# Editing a minibinder against an HD domain protein

The target was an HD domain-containing protein from Eubacteriales, and the sequence used may represent a single domain of it. Its binding site was mostly helical, combining a leucine-rich surface with several charged side chains.

Target sequence: VDLSKTLLMCLIHDLGELFMGDIPANTSPNEEEKHAAEERDVKKVLSLLPEDQQKELFRLWQEYNENTTPEAKLVKALDKAETILQHNQGKNPPDFDYEFNLEYGKKYFQEDEKLLRLREKIDEDTENRMKE

The starting design was a 72-residue minibinder that lay across this site with two helices.

Starting sequence: DKRKNIKKIVKKLKLLKVRAKFIVELLIEVIGEQKDTSPKDRKEVAKVKKRLDDIFEQLRKKIKKKLKKEED

The two are predicted to dock like this:
Amino acid sequence: VDLSKTLLMCLIHDLGELFMGDIPANTSPNEEEKHAAEERDVKKVLSLLPEDQQKELFRLWQEYNENTTPEAKLVKALDKAETILQHNQGKNPPDFDYEFNLEYGKKYFQEDEKLLRLREKIDEDTENRMKE
Amino acid sequence: DKRKNIKKIVKKLKLLKVRAKFIVELLIEVIGEQKDTSPKDRKEVAKVKKRLDDIFEQLRKKIKKKLKKEED
């Protein structure tokens, strides 16, 4: 795994969210329109940087979304881990659905033994929050 | 109100930076379970973390400047 590439990919993977604002998740009619909007927004963010950085980071964004390389798969799994951990460590509404989080993004951890071990620890933590 | 919008975007950028750094720490934990984590790897991580900070700072400054012009 290319460590430098993977770390930079962690930075750029969600930059497309910067300008989306308060758009509800179910107002977009299809996945092609959602993908096009995310690409447009990430390009808008990257245009603020020098051209050579724009090209490098956009290529990494494309790789992340294609999700075919080991680096992209790793960042995807860790992104899901972060989401679940934030819920487990934070204050949530009393009726928060921790059971949903036990299944959320599970497929991204299955092919890597280290990721599988990480996910098991996270799910144990999630189960403990359900008992509270 | 454009002033509230600017504050929301800058706050969102800060949140994205915090999330990215958290994911970086998870990555370090995952690769640290390998016995071949070297001093060279630790130096590379530090170098990239500095680069990440520089990129976020560039974005923050440019966003504030661009939105201030739109306010006028």

All structures were computed, and so was every judgment of whether an edit strengthened, weakened or preserved binding. Each variant was made from the best design so far, called the reference, and compared with it. All edits were to the binder.

## Along the two binder helices

The first variant was Ile23Val + Glu44Asp. In the first helix, Ile23 lay against target Cys10, Leu78, Asp79 and Glu82, while in the second, Glu44 hydrogen-bonded to target Ser4. Following these edits, the target was predicted to be bound about as well as by the starting design, which remained the reference. Val23 no longer reached target Asp79, and Asp44 only grazed target Ser4, suggesting that neither original contact was essential.

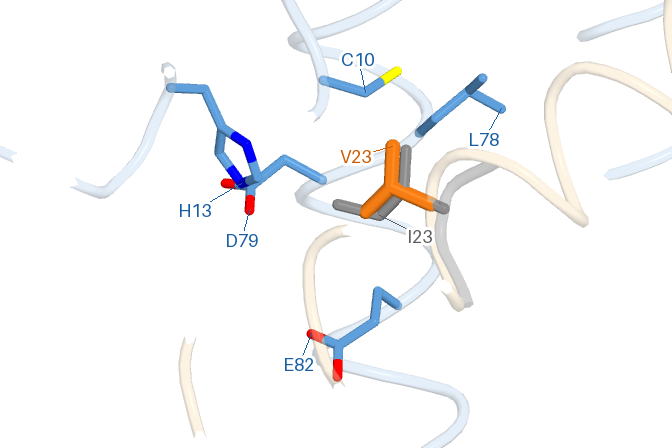
Ile23Val is shown with target Cys10, Leu78, Asp79 and Glu82, with the old side chain gray, the new one orange and target residues blue. The close-ups each come from a single predicted structure, whose polar contacts are dashed; the description keeps to bonds found in a majority of the models.

Gly32Phe changed a residue at the end of the first helix that had no consistent contact with the target. Predicted binding after this edit was better than that of the reference, and the variant took its place. The new ring only brushed target Leu3, but binder Leu26 gained contact with target Leu78, and binder Val30 with target Leu115. The benefit may have been indirect, since replacing a flexible glycine can steady a helix.

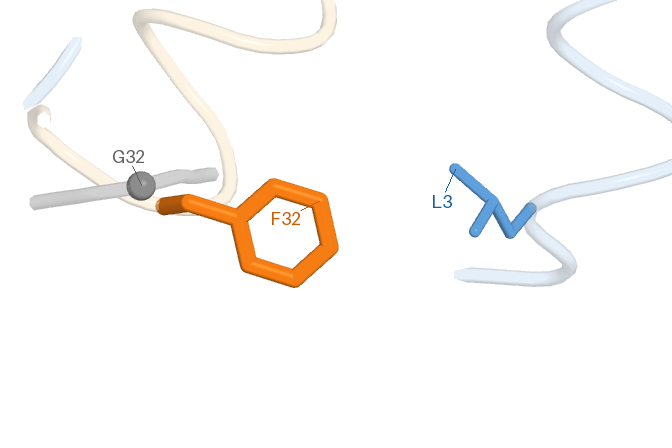
Gly32Phe is shown with target Leu3.

Phe22Tyr + Leu59Met altered both helices. Phe22 rested on target Glu82 and Leu85, and Leu59 on target Val45, Leu48 and Leu49. For this variant, the interface was predicted to bind much as before, so the reference stood. Tyr22 kept the same partners, while Met59 exchanged target Val45 for Leu15. Preserving the aromatic ring at one position and the nonpolar character of the other probably sufficed.

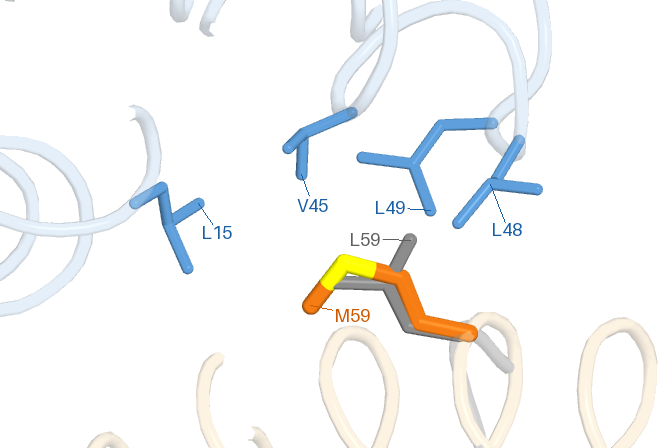
Leu59Met is shown with target Leu15, Val45, Leu48 and Leu49.

## Around target Leu18

Leu16Tyr + Ala20Gln + Phe22Met lay wholly in the first helix. Leu16 contacted target Asp14, Leu15 and Leu18, Ala20 lightly touched target Cys10 and Leu11, and Phe22 covered target Glu82 and Leu85. Following these edits, the target was expected to be bound less well, and they were discarded. Tyr16 hydrogen-bonded to the backbone of target Leu11 and Asp14, and Gln20 to that of target Cys10. However, Tyr16 left target Leu18, Met22 left target Leu85, and several neighboring contacts disappeared. The larger polar side chains may have cost more in packing than they returned in hydrogen bonds.

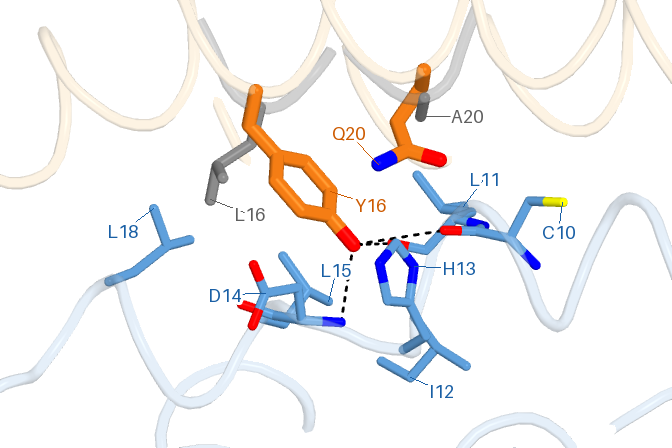
Leu16Tyr and Ala20Gln are shown with target Cys10, Leu11, Asp14, Leu15 and Leu18.

Lys12Arg replaced a first-helix lysine that lay along target Leu18. Modelled binding after the edit was on par with that of the reference, which was retained. Arg12 kept that contact, reached target Gly21 and hydrogen-bonded to the backbone of target Leu18 and Phe19. Such bonds may add little where water can supply equivalent ones.

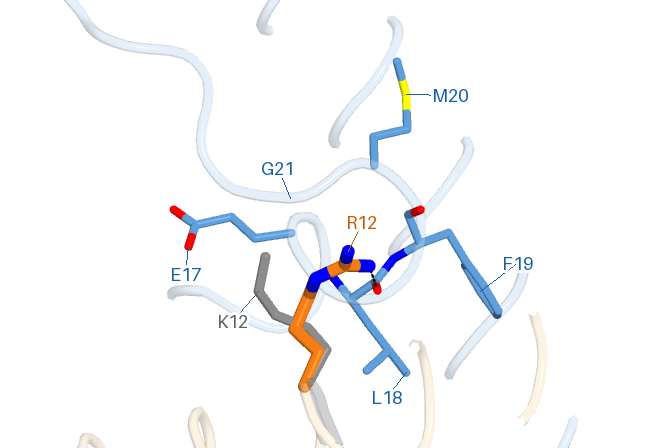
Lys12Arg is shown with target Leu18, Phe19 and Gly21.

Ile63Val shortened a second-helix side chain that rested on target Leu48. For this variant, the interface was computed to bind about equally well, and the edit was not kept. Val63 made only glancing contact with target Leu18, Phe19 and Leu48, so close packing here appeared to matter little.

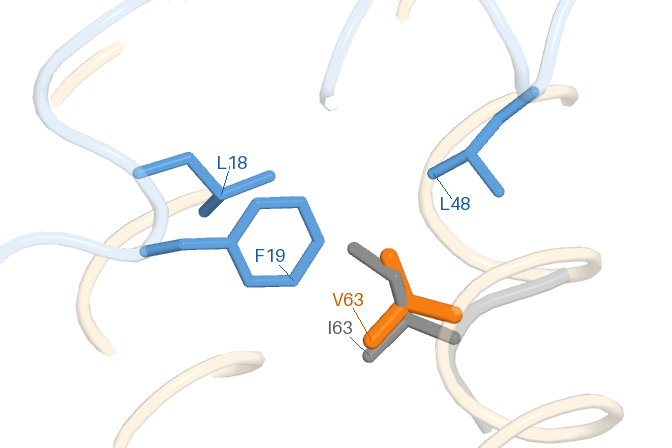
Ile63Val is shown with target Leu18, Phe19 and Leu48.

Lys12Arg + Phe22Thr changed the lysine beside target Leu18 and the ring over target Glu82 and Leu85. Following these edits, the target was predicted to be bound about as well as before, leaving the reference unchanged. Arg12 again bonded to the backbone of target Leu18, while Thr22 touched only target Glu82. Because Lys12Arg alone had made no clear difference, the ring at position 22 seemed dispensable.

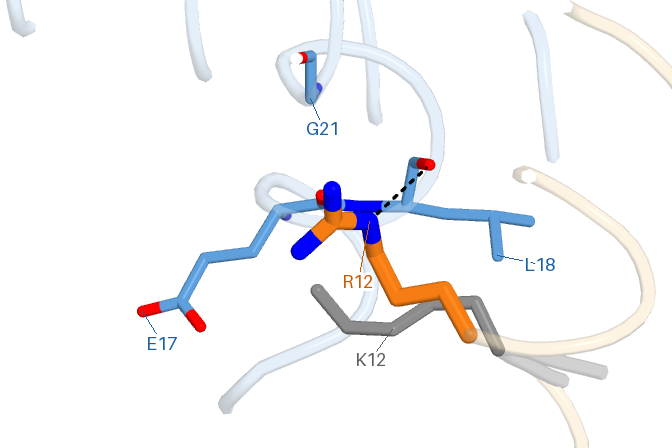
Lys12Arg is shown with target Glu17, Leu18 and Gly21.

## Near target Cys10 and Leu11

Ala20Arg + Leu52Lys approached this surface from both helices. Ala20 just reached target Cys10 and Leu11, and Leu52 lay against target Leu8 and Leu11. Predicted binding after these edits was far worse than that of the reference, and both were dropped. The binder could not be placed reliably, so no new contacts could be described. Burying long, charged side chains against a nonpolar surface was the likely problem, although either edit might have been responsible.

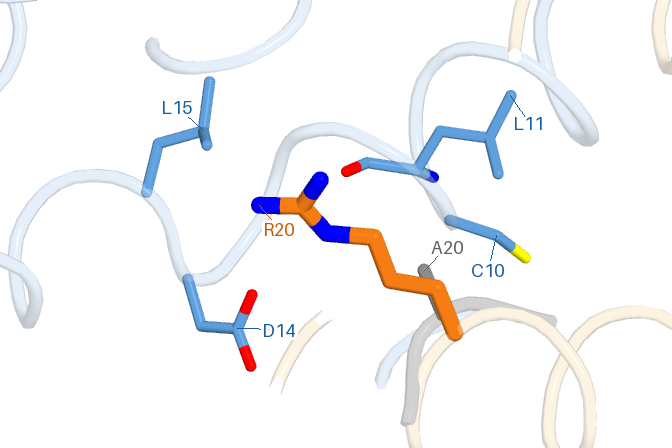
Ala20Arg is shown with target Cys10, Leu11, Asp14 and Leu15.

The next variant was Arg19Glu + Leu52Ala + Ile55Leu. Arg19 formed a salt bridge with target Glu17 and touched Glu82. Leu52 met target Leu8 and Leu11, and Ile55 met target Leu11, Leu49 and Leu57. For this variant, the interface was expected to bind no differently overall, and the reference stayed. Glu19 sat near the like charges of target Asp14 and Glu82, Ala52 kept only target Leu11, and Leu55 lost that leucine. Binder Ala20 and Val24 now packed against target Leu11, perhaps compensating. The contacts did not explain why the charge reversal was tolerated.

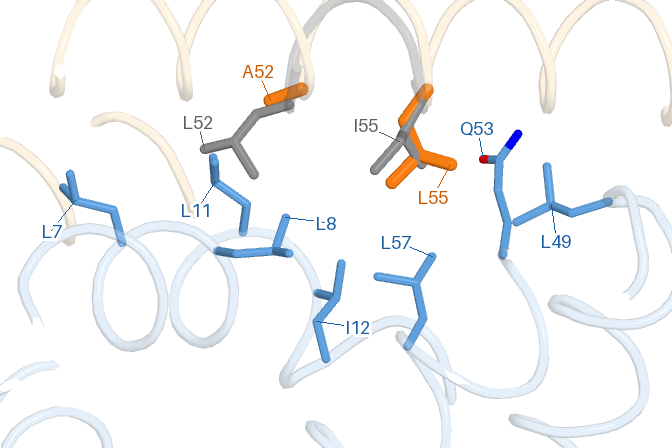
Ile55Leu and Leu52Ala are shown with target Leu8, Leu11, Leu49 and Leu57.

Lys8Arg + Ile23Leu + Glu44Phe involved a lysine without a regular partner, the isoleucine on target Cys10, Leu78, Asp79 and Glu82, and the glutamate bonded to target Ser4. Following these edits, the target was predicted to be held about as well as by the reference, and none was adopted. Arg8 hydrogen-bonded to the backbone of target Met20, Leu23 lost only target Asp79, and Phe44 lay against target Leu3 and Ser4. Some nearby packing was lost, so gains and losses may have cancelled.

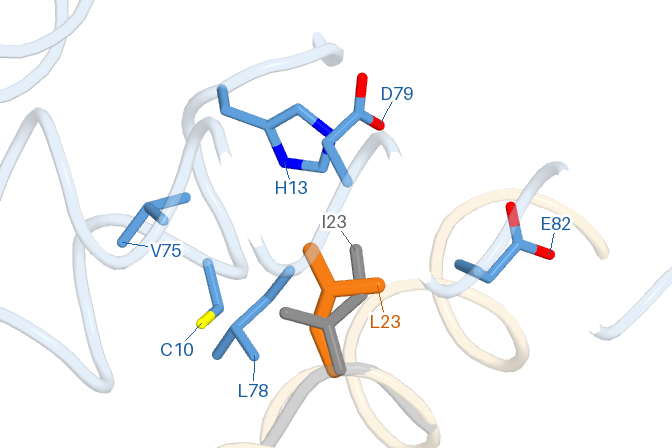
Ile23Leu is shown with target Cys10, Leu78, Asp79 and Glu82.

In Val24Ile + Glu33Gly + Asp72Asn, the original valine contacted target Leu7 and Cys10. Glu33, in the loop between the helices, touched target Lys114 and paired with Arg117, while Asp72 had no lasting contact. Computed binding after these edits was roughly level with that of the reference, which stood. Ile24 kept the valine's partners, and neither Gly33 nor Asn72 engaged the target. The loop's salt bridge was therefore probably a minor contributor.

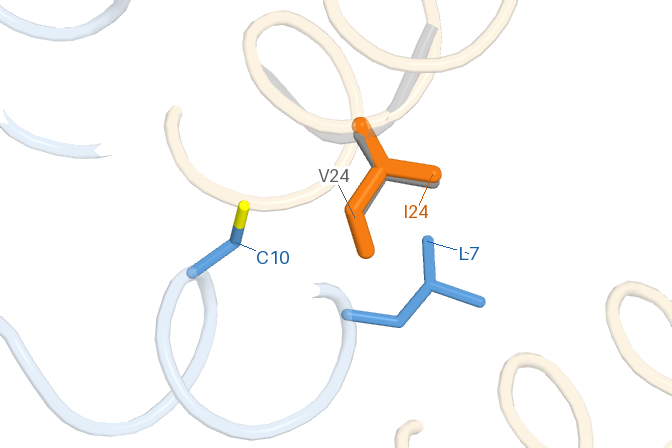
Val24Ile is shown with target Leu7 and Cys10.

## Toward the end of the first helix

Leu27Lys changed a side chain nestled among target Thr6, Leu7, Leu74 and Leu78. For this variant, the interface was predicted to bind far worse, and the edit was rejected. Lys27 kept only target Leu74 and reached toward Leu3, while binder Ile23, Val24 and Val30 also lost contacts. As the sole edit, it accounted for the decline, probably because this pocket could not accommodate a charge in place of a branched nonpolar group.

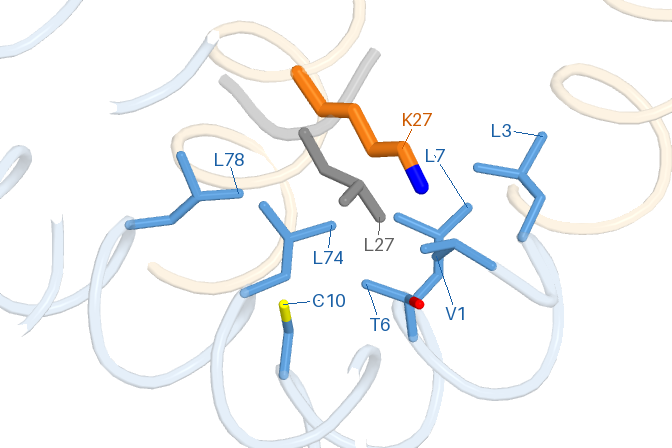
Leu27Lys is shown with target Leu3, Thr6, Leu7, Leu74 and Leu78.

Ile31Val + Asp41Ile flanked the loop. The backbone of Ile31 hydrogen-bonded to target Lys114, and Asp41, in the second helix, grazed target Leu3. Following these edits, the target was expected to be bound less well, so the reference was kept. Val31 preserved the backbone bond, and Ile41 made no steady contact. These small differences did not explain the decline.

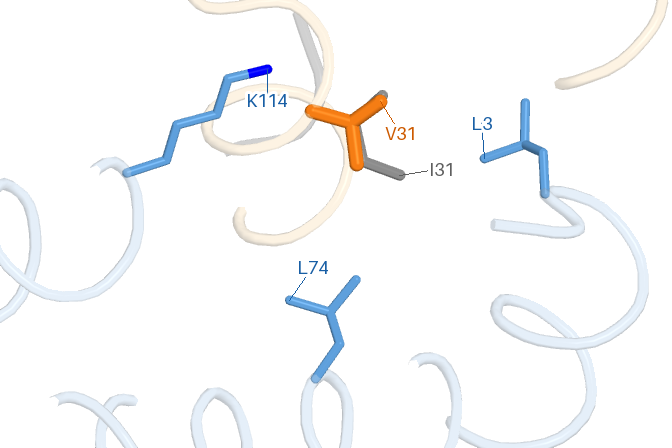
Ile31Val is shown with target Leu3, Leu74 and Lys114.

Phe32Val + Leu52Gln replaced the ring skimming target Leu3 and the leucine on target Leu8 and Leu11. Predicted binding after these edits was worse than that of the reference, and neither was carried forward. Val32 had no regular contact, and Gln52 retained only target Leu11. Ala52 had done likewise in a tolerated variant, so the amide's polarity or the loss of Phe32 was a likelier cause than separation from target Leu8.

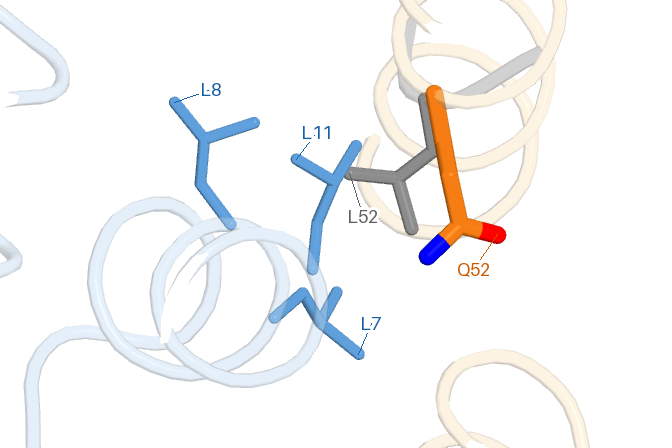
Leu52Gln is shown with target Leu7, Leu8 and Leu11.

## The second helix and the flanks of the site

Leu52Ile + Gln58Ile lay in the second helix, where Leu52 contacted target Leu8 and Leu11, and Gln58 contacted target Leu49. For this variant, the interface was predicted to bind better, and it became the reference. Ile52 kept target Leu11, and Ile58 stayed on target Leu49. A nonpolar partner plausibly suited that leucine better than glutamine had, though the two edits were not tested separately.

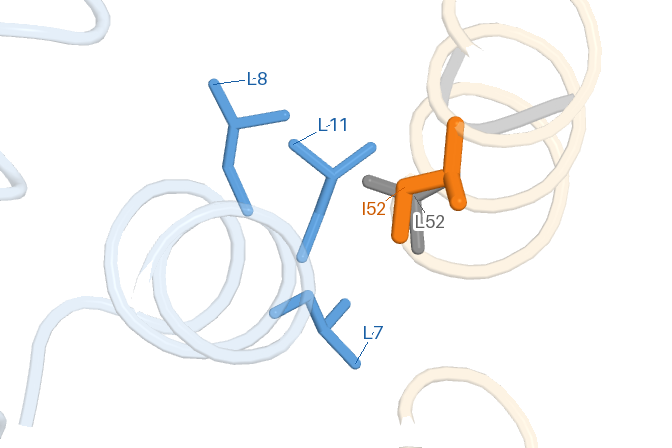
Leu52Ile is shown with target Leu7, Leu8 and Leu11.

The next variant was Lys8Ala + Ile31Leu + Leu59Glu. Lys8 had no steady partner, Ile31 touched target Leu74 and bonded through its backbone to target Lys114, and Leu59 sat among target Leu15, Val45, Leu48 and Leu49. Following these edits, the target was computed to be bound less well, and the reference stood. Ala8 remained unengaged, Leu31 kept only the backbone bond, and Glu59 touched only target Val45. The charge in this nonpolar cluster was the likeliest cause, since methionine had been tolerated there.

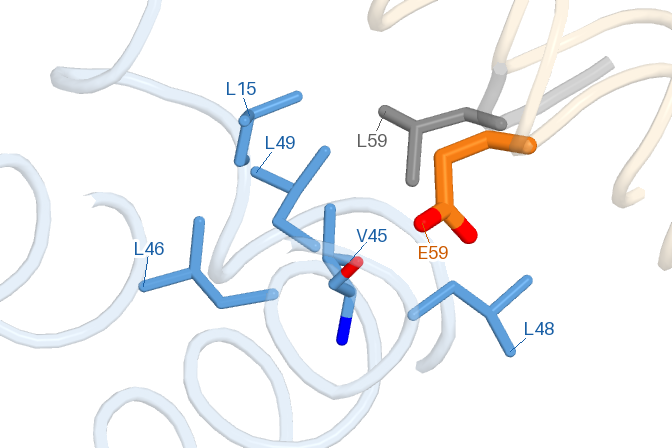
Leu59Glu is shown with target Leu15, Val45, Leu48 and Leu49.

In Lys12Arg + Ala20Thr + Val48Met, the original residues lay on target Leu18, just beside target Cys10 and Leu11, and on target Ser4 and Leu7, respectively. Modelled binding after these edits was better than that of the reference, and all three were carried forward. Arg12 bonded to the backbone of target Leu18 and touched Gly21, Thr20 packed against target Leu11, and Met48 extended to target Leu8. Since Lys12Arg had been neutral earlier, fuller packing at position 20, 48 or both was the more probable explanation.

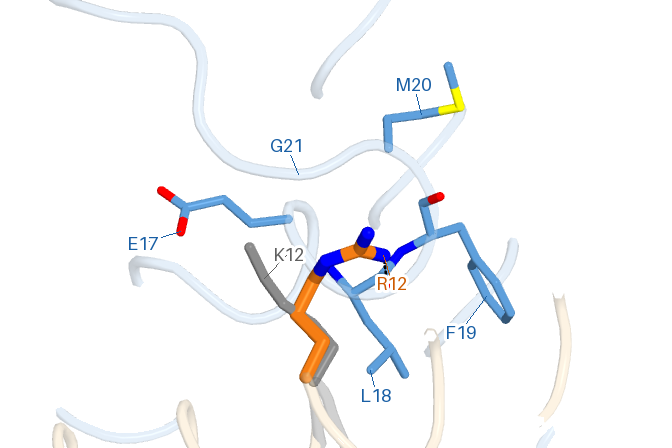
Lys12Arg is shown with target Leu18, Phe19 and Gly21.

Ile9Gln + Ile31Leu changed opposite ends of the first helix. Ile9 rested on target Leu18 and Phe19, while Ile31 touched target Leu74 and made its backbone bond to target Lys114. For this variant, the interface was predicted to bind better, making it the new reference. Gln9 stayed on target Phe19 and hydrogen-bonded to Asp22, and Leu31 again kept only the backbone bond. A polar side chain may have suited this edge of the site, but neither edit was isolated. The return of Ile31Leu did strengthen the suspicion that Leu59Glu had caused the earlier decline.

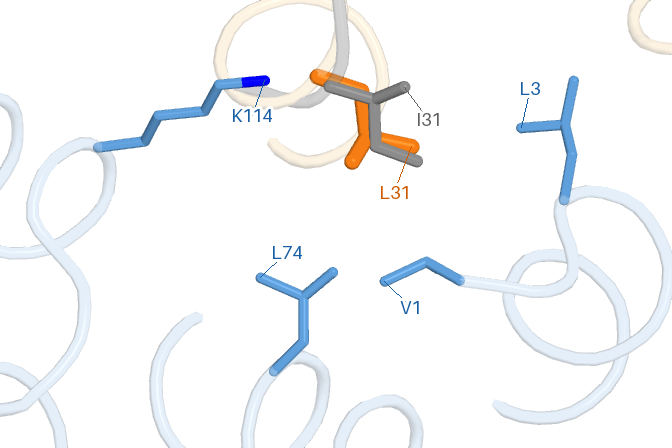
Ile31Leu is shown with target Leu3, Leu74 and Lys114.

## The resulting interface

That variant was the best design overall, carrying Ile9Gln + Lys12Arg + Ala20Thr + Ile31Leu + Gly32Phe + Val48Met + Leu52Ile + Gln58Ile. It was predicted to bind far better than the starting design, with a confidently modelled interface.

Final sequence: DKRKNIKKQVKRLKLLKVRTKFIVELLIEVLFEQKDTSPKDRKEVAKMKKRIDDIFEILRKKIKKKLKKEED

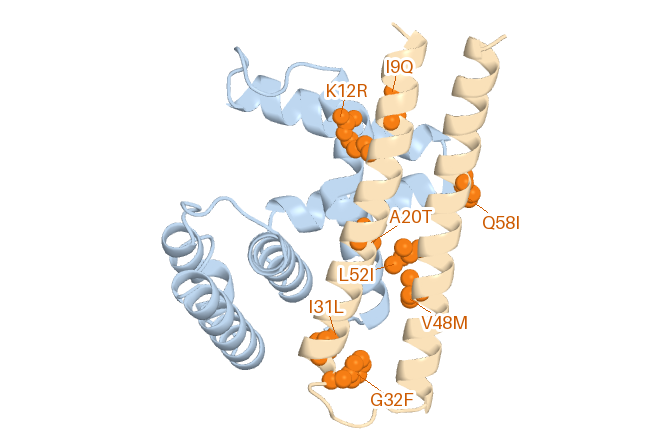
The final complex is shown with the target pale blue, the binder pale orange and side chains that differ from the start as orange spheres.

The predictions favored a nonpolar core spanning both binder helices. The clearest requirement was at binder position 27, where leucine filled the pocket of target Thr6, Leu7, Leu74 and Leu78. Leucine or methionine suited position 59, near target Leu48 and Leu49, and aliphatic residues suited positions 23, 24, 52 and 55. The best design also used Leu16 against target Leu15 and Leu18, a compact Thr20 against target Leu11, Met48 over target Leu7 and Leu8, and Ile58 on target Leu49. Phenylalanine in place of binder Gly32 was the only edit predicted to help on its own.

The edges were more permissive. Binder positions 12, 22, 33, 44 and 63 accepted substitutions, glutamine fitted position 9, and extra hydrogen bonds did not reliably improve predicted binding. The predictions argued most strongly against lysine at binder position 27. On the less direct evidence of combined edits, they also disfavored charges at positions 20, 52 and 59, and bulky polar side chains at positions 16, 20 and 52.